# Nanobody side chains at a helical surface of a DUF2249 protein

The nanobody covered a largely helical surface on a DUF2249 domain-containing protein from Xanthomonadaceae. Acidic and basic side chains lay side by side along one helix, bordered by a proline-containing loop, a hydrophobic patch and neighbouring strands.

Target sequence: MAHALTLLRLDLRALAAPEPMERILDCLRTLRRGERLVALTPLYPAPLLPILDQWGFAYRVRDADAGSACIAICHVADRHALEPPQAA

Starting nanobody: EVQLVESGGGVVQPGGSLRLSCAASGFTFSDNFLYWYRQAAGIERELIASINKYGFTYYVDSVKGRFTISRDNSENTMYLQMNSLRAEDTGLYYCASRKASGRVTDKPGGLYWGQGTLVTVSS

Folding the sequences together gives this model.
Amino acid sequence: MAHALTLLRLDLRALAAPEPMERILDCLRTLRRGERLVALTPLYPAPLLPILDQWGFAYRVRDADAGSACIAICHVADRHALEPPQAA
Amino acid sequence: EVQLVESGGGVVQPGGSLRLSCAASGFTFSDNFLYWYRQAAGIERELIASINKYGFTYYVDSVKGRFTISRDNSENTMYLQMNSLRAEDTGLYYCASRKASGRVTDKPGGLYWGQGTLVTVSS
């Protein structure tokens, strides 16, 4: 099912550690069923991934320019509707 | 009015320890990200450690393994335990705080700063 999830987008590429992870974690507290968060991060978000698993989120991540990354996140119950993250 | 007040700075020998405190008033720490910055003479302030409202910590490489950040939300106080101090740790240490935003559409708040506490590590 394409485009079933409402897109919420964050561009965090201008932020330094640890702020990108802080912003993503904070937005996840209020992320609802039927929504997806797509975040552009200045670095590949490796420390975030086990937290997503622990908190019950599904994700798809793609490397981007100069070590940056794009990650799409939704509740695990919605994972079948989660599309790969798109650049920009 | 938001206030952050650092204490615990002083003069210490290399290899020694200090514990800094940051007491807050005018808000509660429970909704905030908390930071320690330091500023050596002639250099811009730099982040050295943070602790978020979820308990996750971050340290820059130069202090990792030697410094420990912690928070006590019931006392609105943040701490920095500094062990194995070195001459290059000398500087003014500031606490800072920022309120977490809840929805992606919320704008993040700016930083509130303390006045700083001086740490001198004399060789």
């Amino acid at each position: 099912m394409a485009h079933a999830l409402t897109l919420l987008r964050l561009d965090l590429r201008a932020l330094a550690a640890p702020e990108p992870m802080e912003r993503i974690l904070d937005c996840l507290r209020t992320l609802r069923r039927g929504e997806r968060l797509v975040a552009l991060t200045p670095l590949y978000p490796a420390p975030l991934l086990p937290i997503l698993d622990q908190w019950g989120f599904a994700y798809r991540v793609r490397d981007a320019d100069a070590g940056s990354a794009c990650i799409a996140i939704c509740h695990v119950a919605d994972r079948h509707a989660l599309e790969p993250p798109q650049a920009a | 009015e938001v206030q952050l007040v650092e204490s615990g700075g002083g003069v210490v020998q290399p290899g020694g320890s200090l514990r800094l405190s940051c007491a807050a008033s005018g808000f509660t720490f429970s909704d905030n990200f908390l930071y320690w910055y330091r500023q050596a003479a002639g250099i811009e302030r730099e982040l050295i450690a943070s602790i978020n409202k979820y308990g996750f910590t971050y340290y820059v490489d130069s202090v990792k393994g030697r410094f420990t950040i912690s928070r006590d939300n019931s006392e609105n106080t943040m701490y920095l335990q500094m062990n194995s101090l070195r001459a290059e740790d000398t500087g003014l240490y500031y606490c800072a705080s920022r309120k977490a935003s809840g929805r992606v559409t919320d704008k993040p708040g700016g930083l509130y700063w303390g006045q700083g506490t001086l740490v001198t590590v004399s060789s």

At the start, CDR1 faced target E22, CDR2 laid aromatic rings against target P18, L25 and W55, and CDR3 reached from target E22 across to target L8 and E35. All contacts and outcomes described here were computed from predicted structures of the complex, and none was measured.

Numbering is sequential along each chain and follows no antibody scheme. Target residues are marked as such, and all others belong to the binder. Each variant was made from the current lead and compared with it.

## The charged face of the helix

F33->Y + K53->L was predicted to be beneficial. F33 had only rested against target E22, whereas Y33 also hydrogen-bonded to that residue's backbone and to target D26. Leucine removed a positive charge from beside target R29, and R98 gained a salt bridge to target D26. Added hydrogen bonds and relieved repulsion were both plausible causes, and the two mutations were carried forward together.

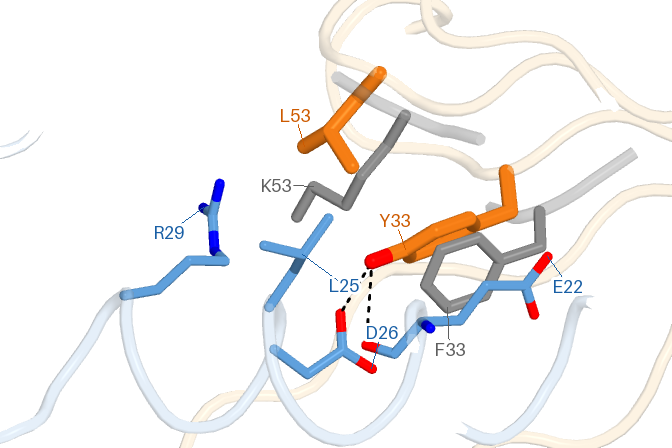
F33->Y + K53->L near target E22, L25, D26 and R29, with old side chains gray, new ones orange and target residues blue. Dashes in these pictures mark polar contacts in a single prediction; a bond that most other predictions lack is treated as absent in the text.

For Y33->F + R98->P, the prediction was strongly deleterious. The binder could not be placed reliably, so there were no new contacts to read. The mutations removed the hydroxyl of Y33 and the salt bridges from R98 to target E22 and D26, probably leaving those acids short of partners. The lead was unchanged.

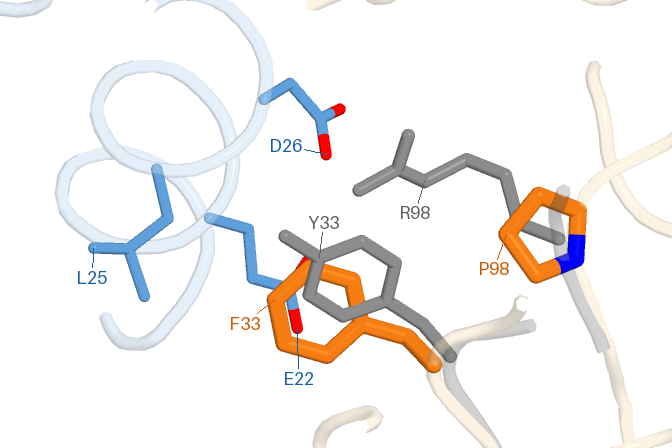
Y33->F + R98->P laid onto the earlier design's pose, beside target E22, L25 and D26.

## CDR3 and its surroundings

Y54->G + V104->S + P108->E was predicted to be highly deleterious and was set aside. In the lead, Y54 had lain against target L25 and W55, V104 against target L8, L10 and C27, and P108 against target R23. The variant gave no dependable model of the complex. Lost nonpolar packing was a reasonable explanation, though no single mutation could be blamed.

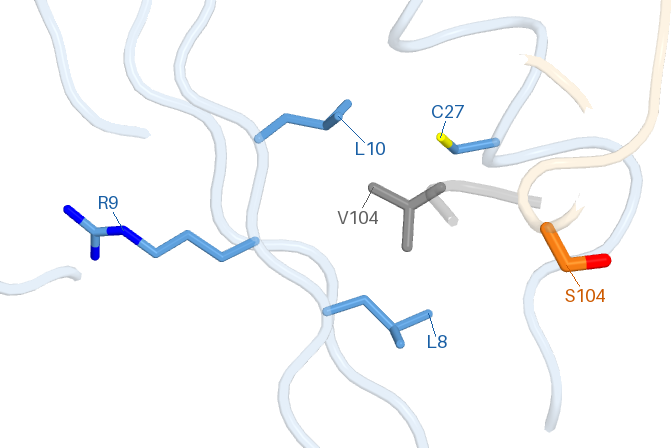
V104->S laid onto the earlier design's pose, with target L8, R9, L10 and C27.

V104->F + D106->P came out as beneficial in the prediction and became the current lead. F104 gave up valine's hydrophobic contacts, while position 106, previously without a steady partner, formed a backbone hydrogen bond to target R23. R103 settled against target L8 and C27, and the S101 backbone bonded to target R29, although G102 lost its bond to target T30. The pair may have helped by reshaping the loop.

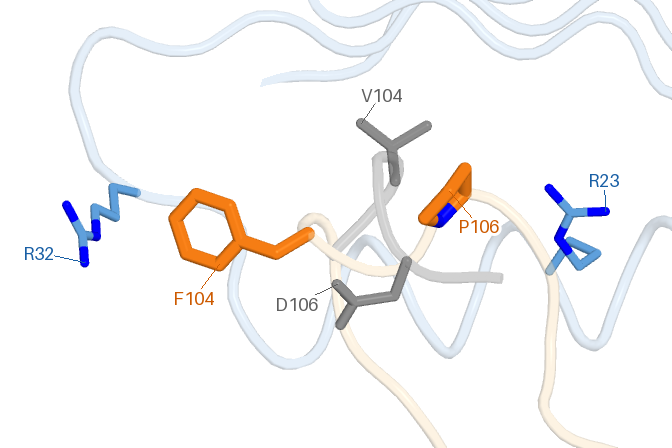
V104->F + D106->P near target R23 and R32, with the old binder laid onto the new pose.

L53->R + R103->V had a large deleterious predicted effect and was not kept. R103 had stretched along target L8, C27, T30 and R32, hydrogen-bonding to target T30 and pairing with target E35. No trustworthy pose emerged for the variant. Valine lacks arginine's reach and charge, and R53 returned a positive charge to the position near target R29, so either could have contributed.

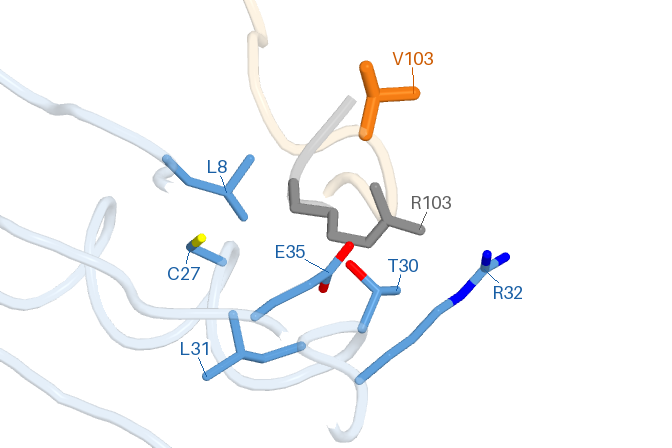
R103->V laid onto the earlier design's pose, among target L8, C27, T30, R32 and E35.

S50->A + S101->R was predicted to be neutral, leaving the lead as it was. Position 50 only grazed the target with either side chain. R101 retained a backbone hydrogen bond to target D26 but lost serine's side-chain bond to it and the backbone bond to target R29. P108 also left target R23. These losses apparently mattered little or were offset.

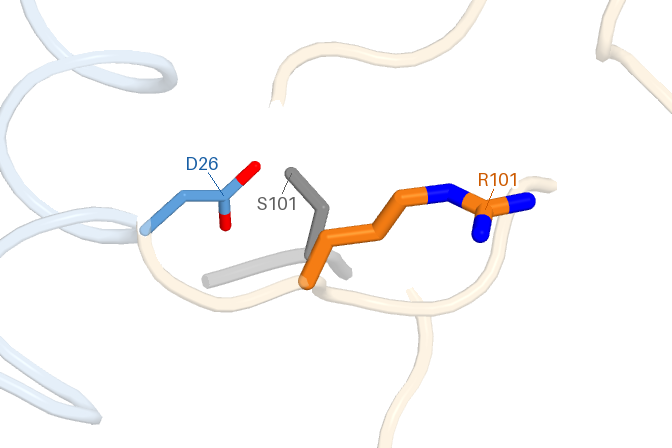
S101->R beside target D26.

## Around target E22 and L25

The single mutation N52->S was predicted to be beneficial and was carried forward. Asparagine had just brushed target L25, and serine made no consistent contact. Elsewhere, R103 lost a hydrogen bond to the backbone of target T30. The contacts did not explain the gain.

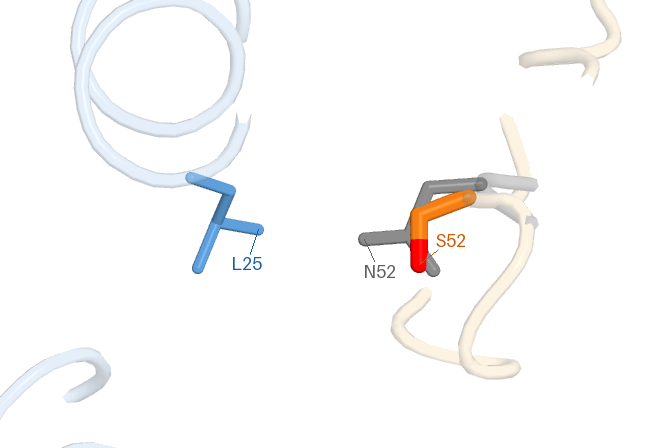
N52->S beside target L25.

With Y33->K + G102->N, the predicted effect was strongly deleterious, and the lead stood. K33 formed a salt bridge to target E22 but lost tyrosine's hydrogen bonds and its contact with target D26. Y35 also let go of target E22, and L47 of target P18, while position 102 remained marginal. Even a further salt bridge, from D31 to target R29, and new backbone-directed bonds from Y54 did not appear to compensate. Complementary charge need not replace a well-fitted ring.

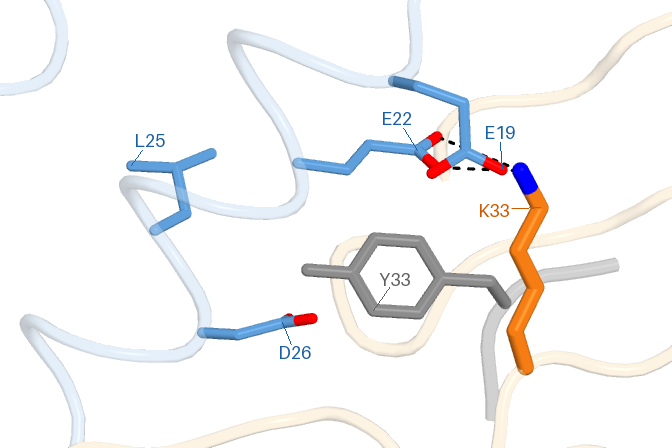
Y33->K with target E19, E22, L25 and D26.

## The proline loop and the strand edge

Y58->L, made alone, was predicted to be highly deleterious and was dropped. Tyrosine had packed against target A17 and P18, and with leucine the binder's placement became uncertain. Flat aromatic rings often stack well on proline, so this site probably needed that shape as well as hydrophobicity.

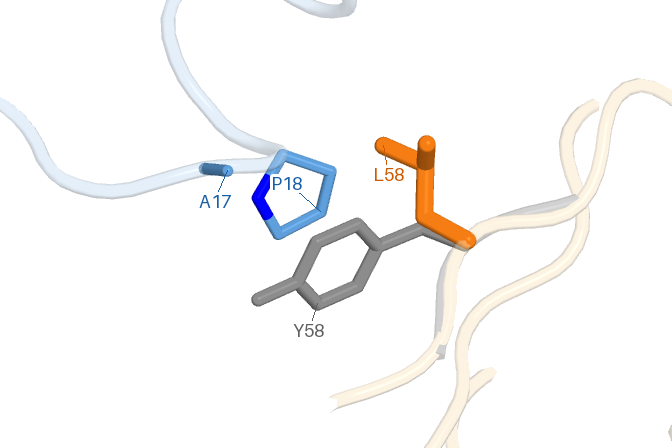
Y58->L laid onto the earlier design's pose, next to target A17 and P18.

Y58->F + R103->V was strongly deleterious in the prediction, so the pair was not adopted. The binder shifted, placing F58 against target P18, M21 and E22. V103 kept none of arginine's contacts, and S101 lost its hydrogen bonds to target D26. Because the ring at 58 stayed engaged, the missing arginine seemed the likelier cause, though it was not isolated.

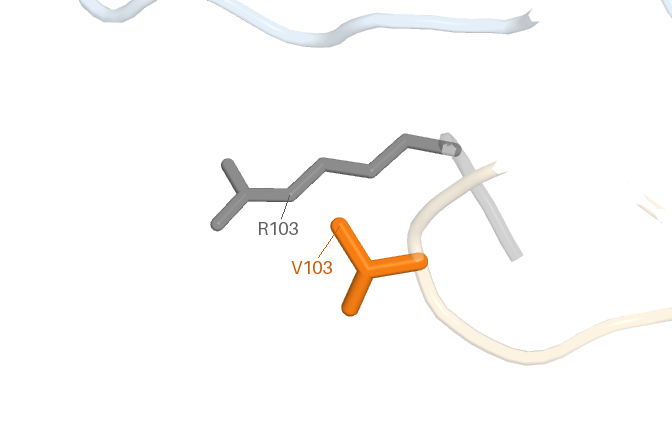
R103->V, with the old binder laid onto the new pose and no target residue close enough to draw.

R103->Q + K107->E carried a large predicted deleterious effect and was discarded. The binder adopted a different pose in which neither new residue held the target. K107 had only skimmed target R23, so R103 had more to lose. Glutamine can donate hydrogen bonds but cannot form a salt bridge with target E35, which may have mattered.

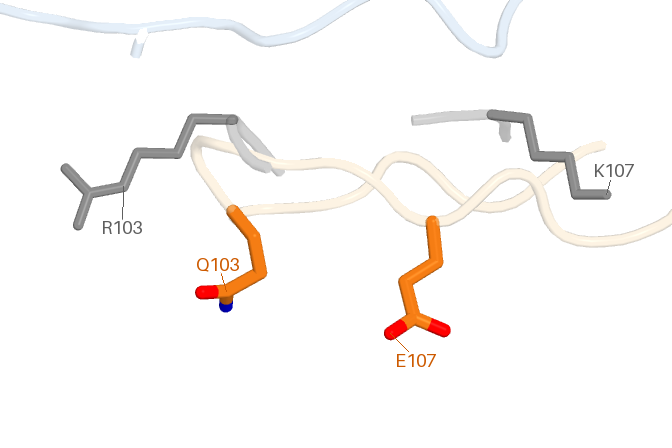
R103->Q + K107->E, with the old binder laid onto the new pose and no target residue within drawing range.

Y58->F + S101->A + T105->S was predicted to be beneficial, and all three entered the current lead. F58 preserved the packing on target A17 and P18, suggesting that the hydroxyl was dispensable. A101 rested against target D26 and made backbone hydrogen bonds to target D26 and R29. S105 lost a glancing contact with target R23, and R103 added packing against target E35. The credit could not be divided among the three.

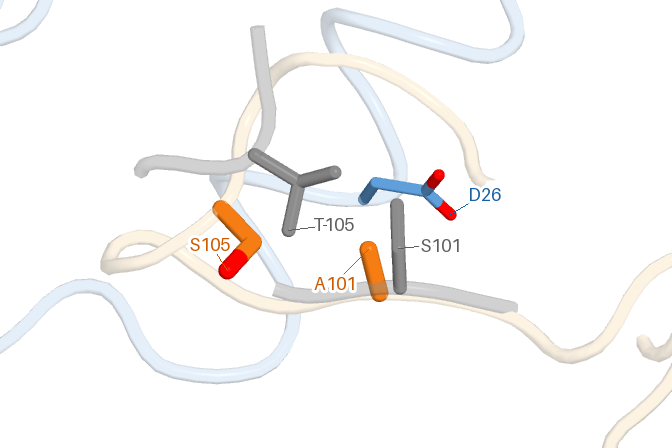
S101->A + T105->S with target D26.

## The hydrophobic patch and the acidic side chains

For Y54->W + R103->D, a strongly deleterious outcome was predicted, and neither was kept. In a different pose, W54 lay on target D26, R29 and T30 instead of target L25 and W55, while D103 had no stable partner. An acid at 103 would plausibly be repelled by target E35, though the larger ring might also have displaced the binder.

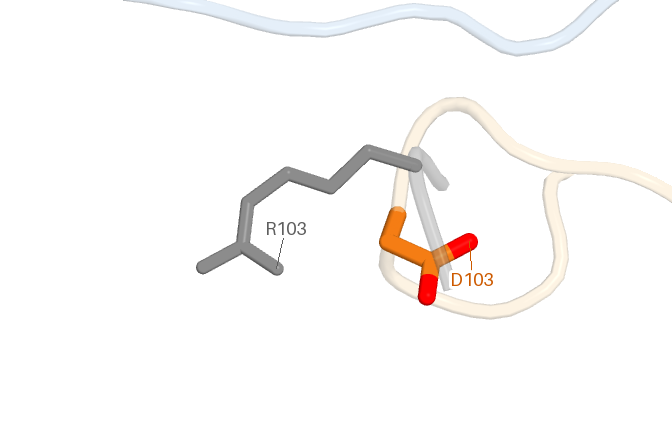
R103->D, with the old binder laid onto the new pose and no target residue near enough to show.

R98->T by itself was predicted to be highly deleterious, so arginine stayed. Threonine lost the salt bridges to target E22 and D26 and formed nothing in their place. The binder shifted, separating A100 from target R29 and R103 from target L8. The long, positive side chain at 98 thus appeared to anchor CDR3 and position the residues beyond it.

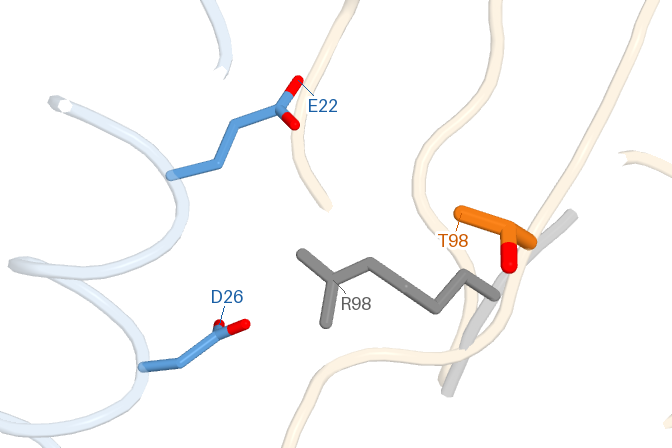
R98->T with target E22 and D26.

S50->M + F56->W + R103->S gave a strongly deleterious prediction and was set aside. M50 reached target M21, and W56 added target L28 and F57 to the existing contacts with target L25, I51 and W55. However, the pose shifted, Y54 left the hydrophobic patch, and S103 touched only target C27. The extra bulk may have crowded its neighbours, or simply failed to make up for the lost arginine.

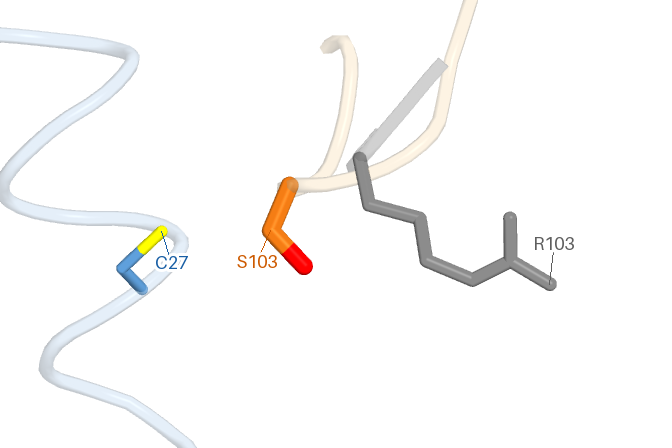
R103->S near target C27, with the old binder laid onto the new pose.

D31->S + L53->I + Y54->R was predicted to be severely deleterious, and the lead remained. No reliable arrangement of the complex was found. D31 and L53 had made little or no contact, whereas Y54 had covered target L25 and W55. Placing a positive charge on that nonpolar patch, near target R29, was the most plausible problem, although it was not tested separately.

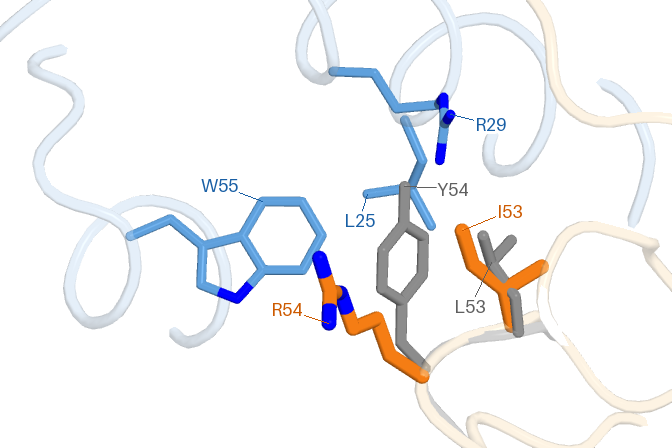
L53->I + Y54->R laid onto the earlier design's pose, with target L25, R29 and W55.

Y33->N + F58->M was also strongly deleterious by prediction and was not retained. N33 still touched target E22 but lacked tyrosine's hydrogen bonds. R98 lost its salt bridge to target D26 and gained one to target E19, while A100 and A101 lost their packing. M58 still met target A17 and P18. The lost contacts pointed toward position 33, but removing the ring at 58 may have contributed too.

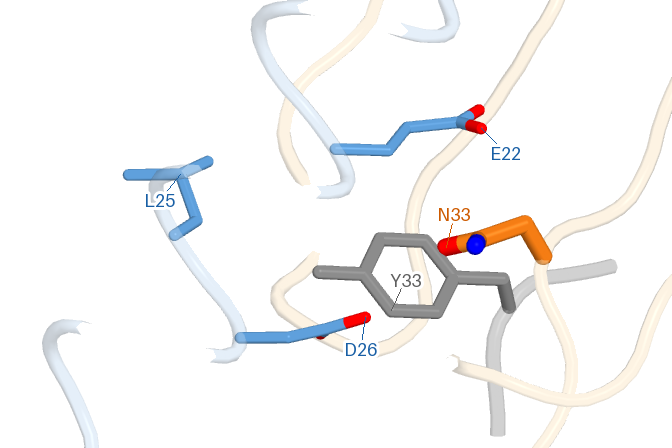
Y33->N beside target E22, L25 and D26.

## The interface as a whole

The best design carried F33->Y + N52->S + K53->L + Y58->F + S101->A + V104->F + T105->S + D106->P. It was predicted to be far better than the start, and its interface was modelled with confidence.

Final nanobody: EVQLVESGGGVVQPGGSLRLSCAASGFTFSDNYLYWYRQAAGIERELIASISLYGFTFYVDSVKGRFTISRDNSENTMYLQMNSLRAEDTGLYYCASRKAAGRFSPKPGGLYWGQGTLVTVSS

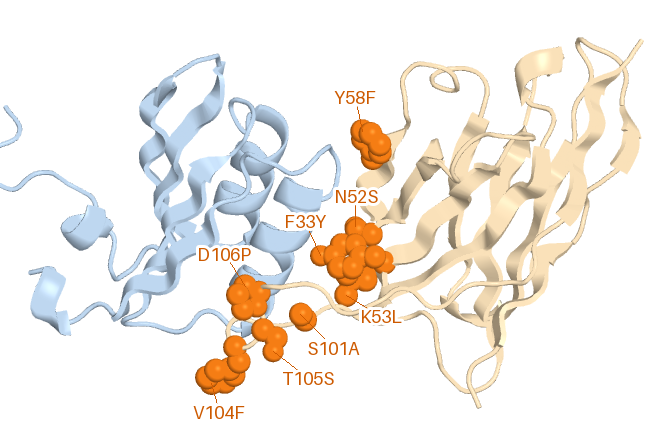
The whole final complex, with the target pale blue, the binder pale orange and side chains that differ from the start as orange spheres.

The predictions favored a binder that met target E22 and D26 with hydrogen-bonding tyrosines at 33 and 35 and an arginine at 98. They also favored arginine at 103, long enough to lie along target T30 and pair with target E35. Every variant replacing it fared much worse, though each carried other mutations too.

Around these polar anchors, the preferred side chains were aromatic: Y54 and F56 on the patch around target L25 and W55, and phenylalanine or tyrosine at 58 against target P18. Positions 101 and 106 supplied backbone hydrogen bonds, and an uncharged residue at 53 appeared to suit target R29. The predictions argued against shortening either arginine, exchanging the rings at 33, 54 or 58 for nonaromatic side chains, or adding charge or bulk at the expense of existing contacts.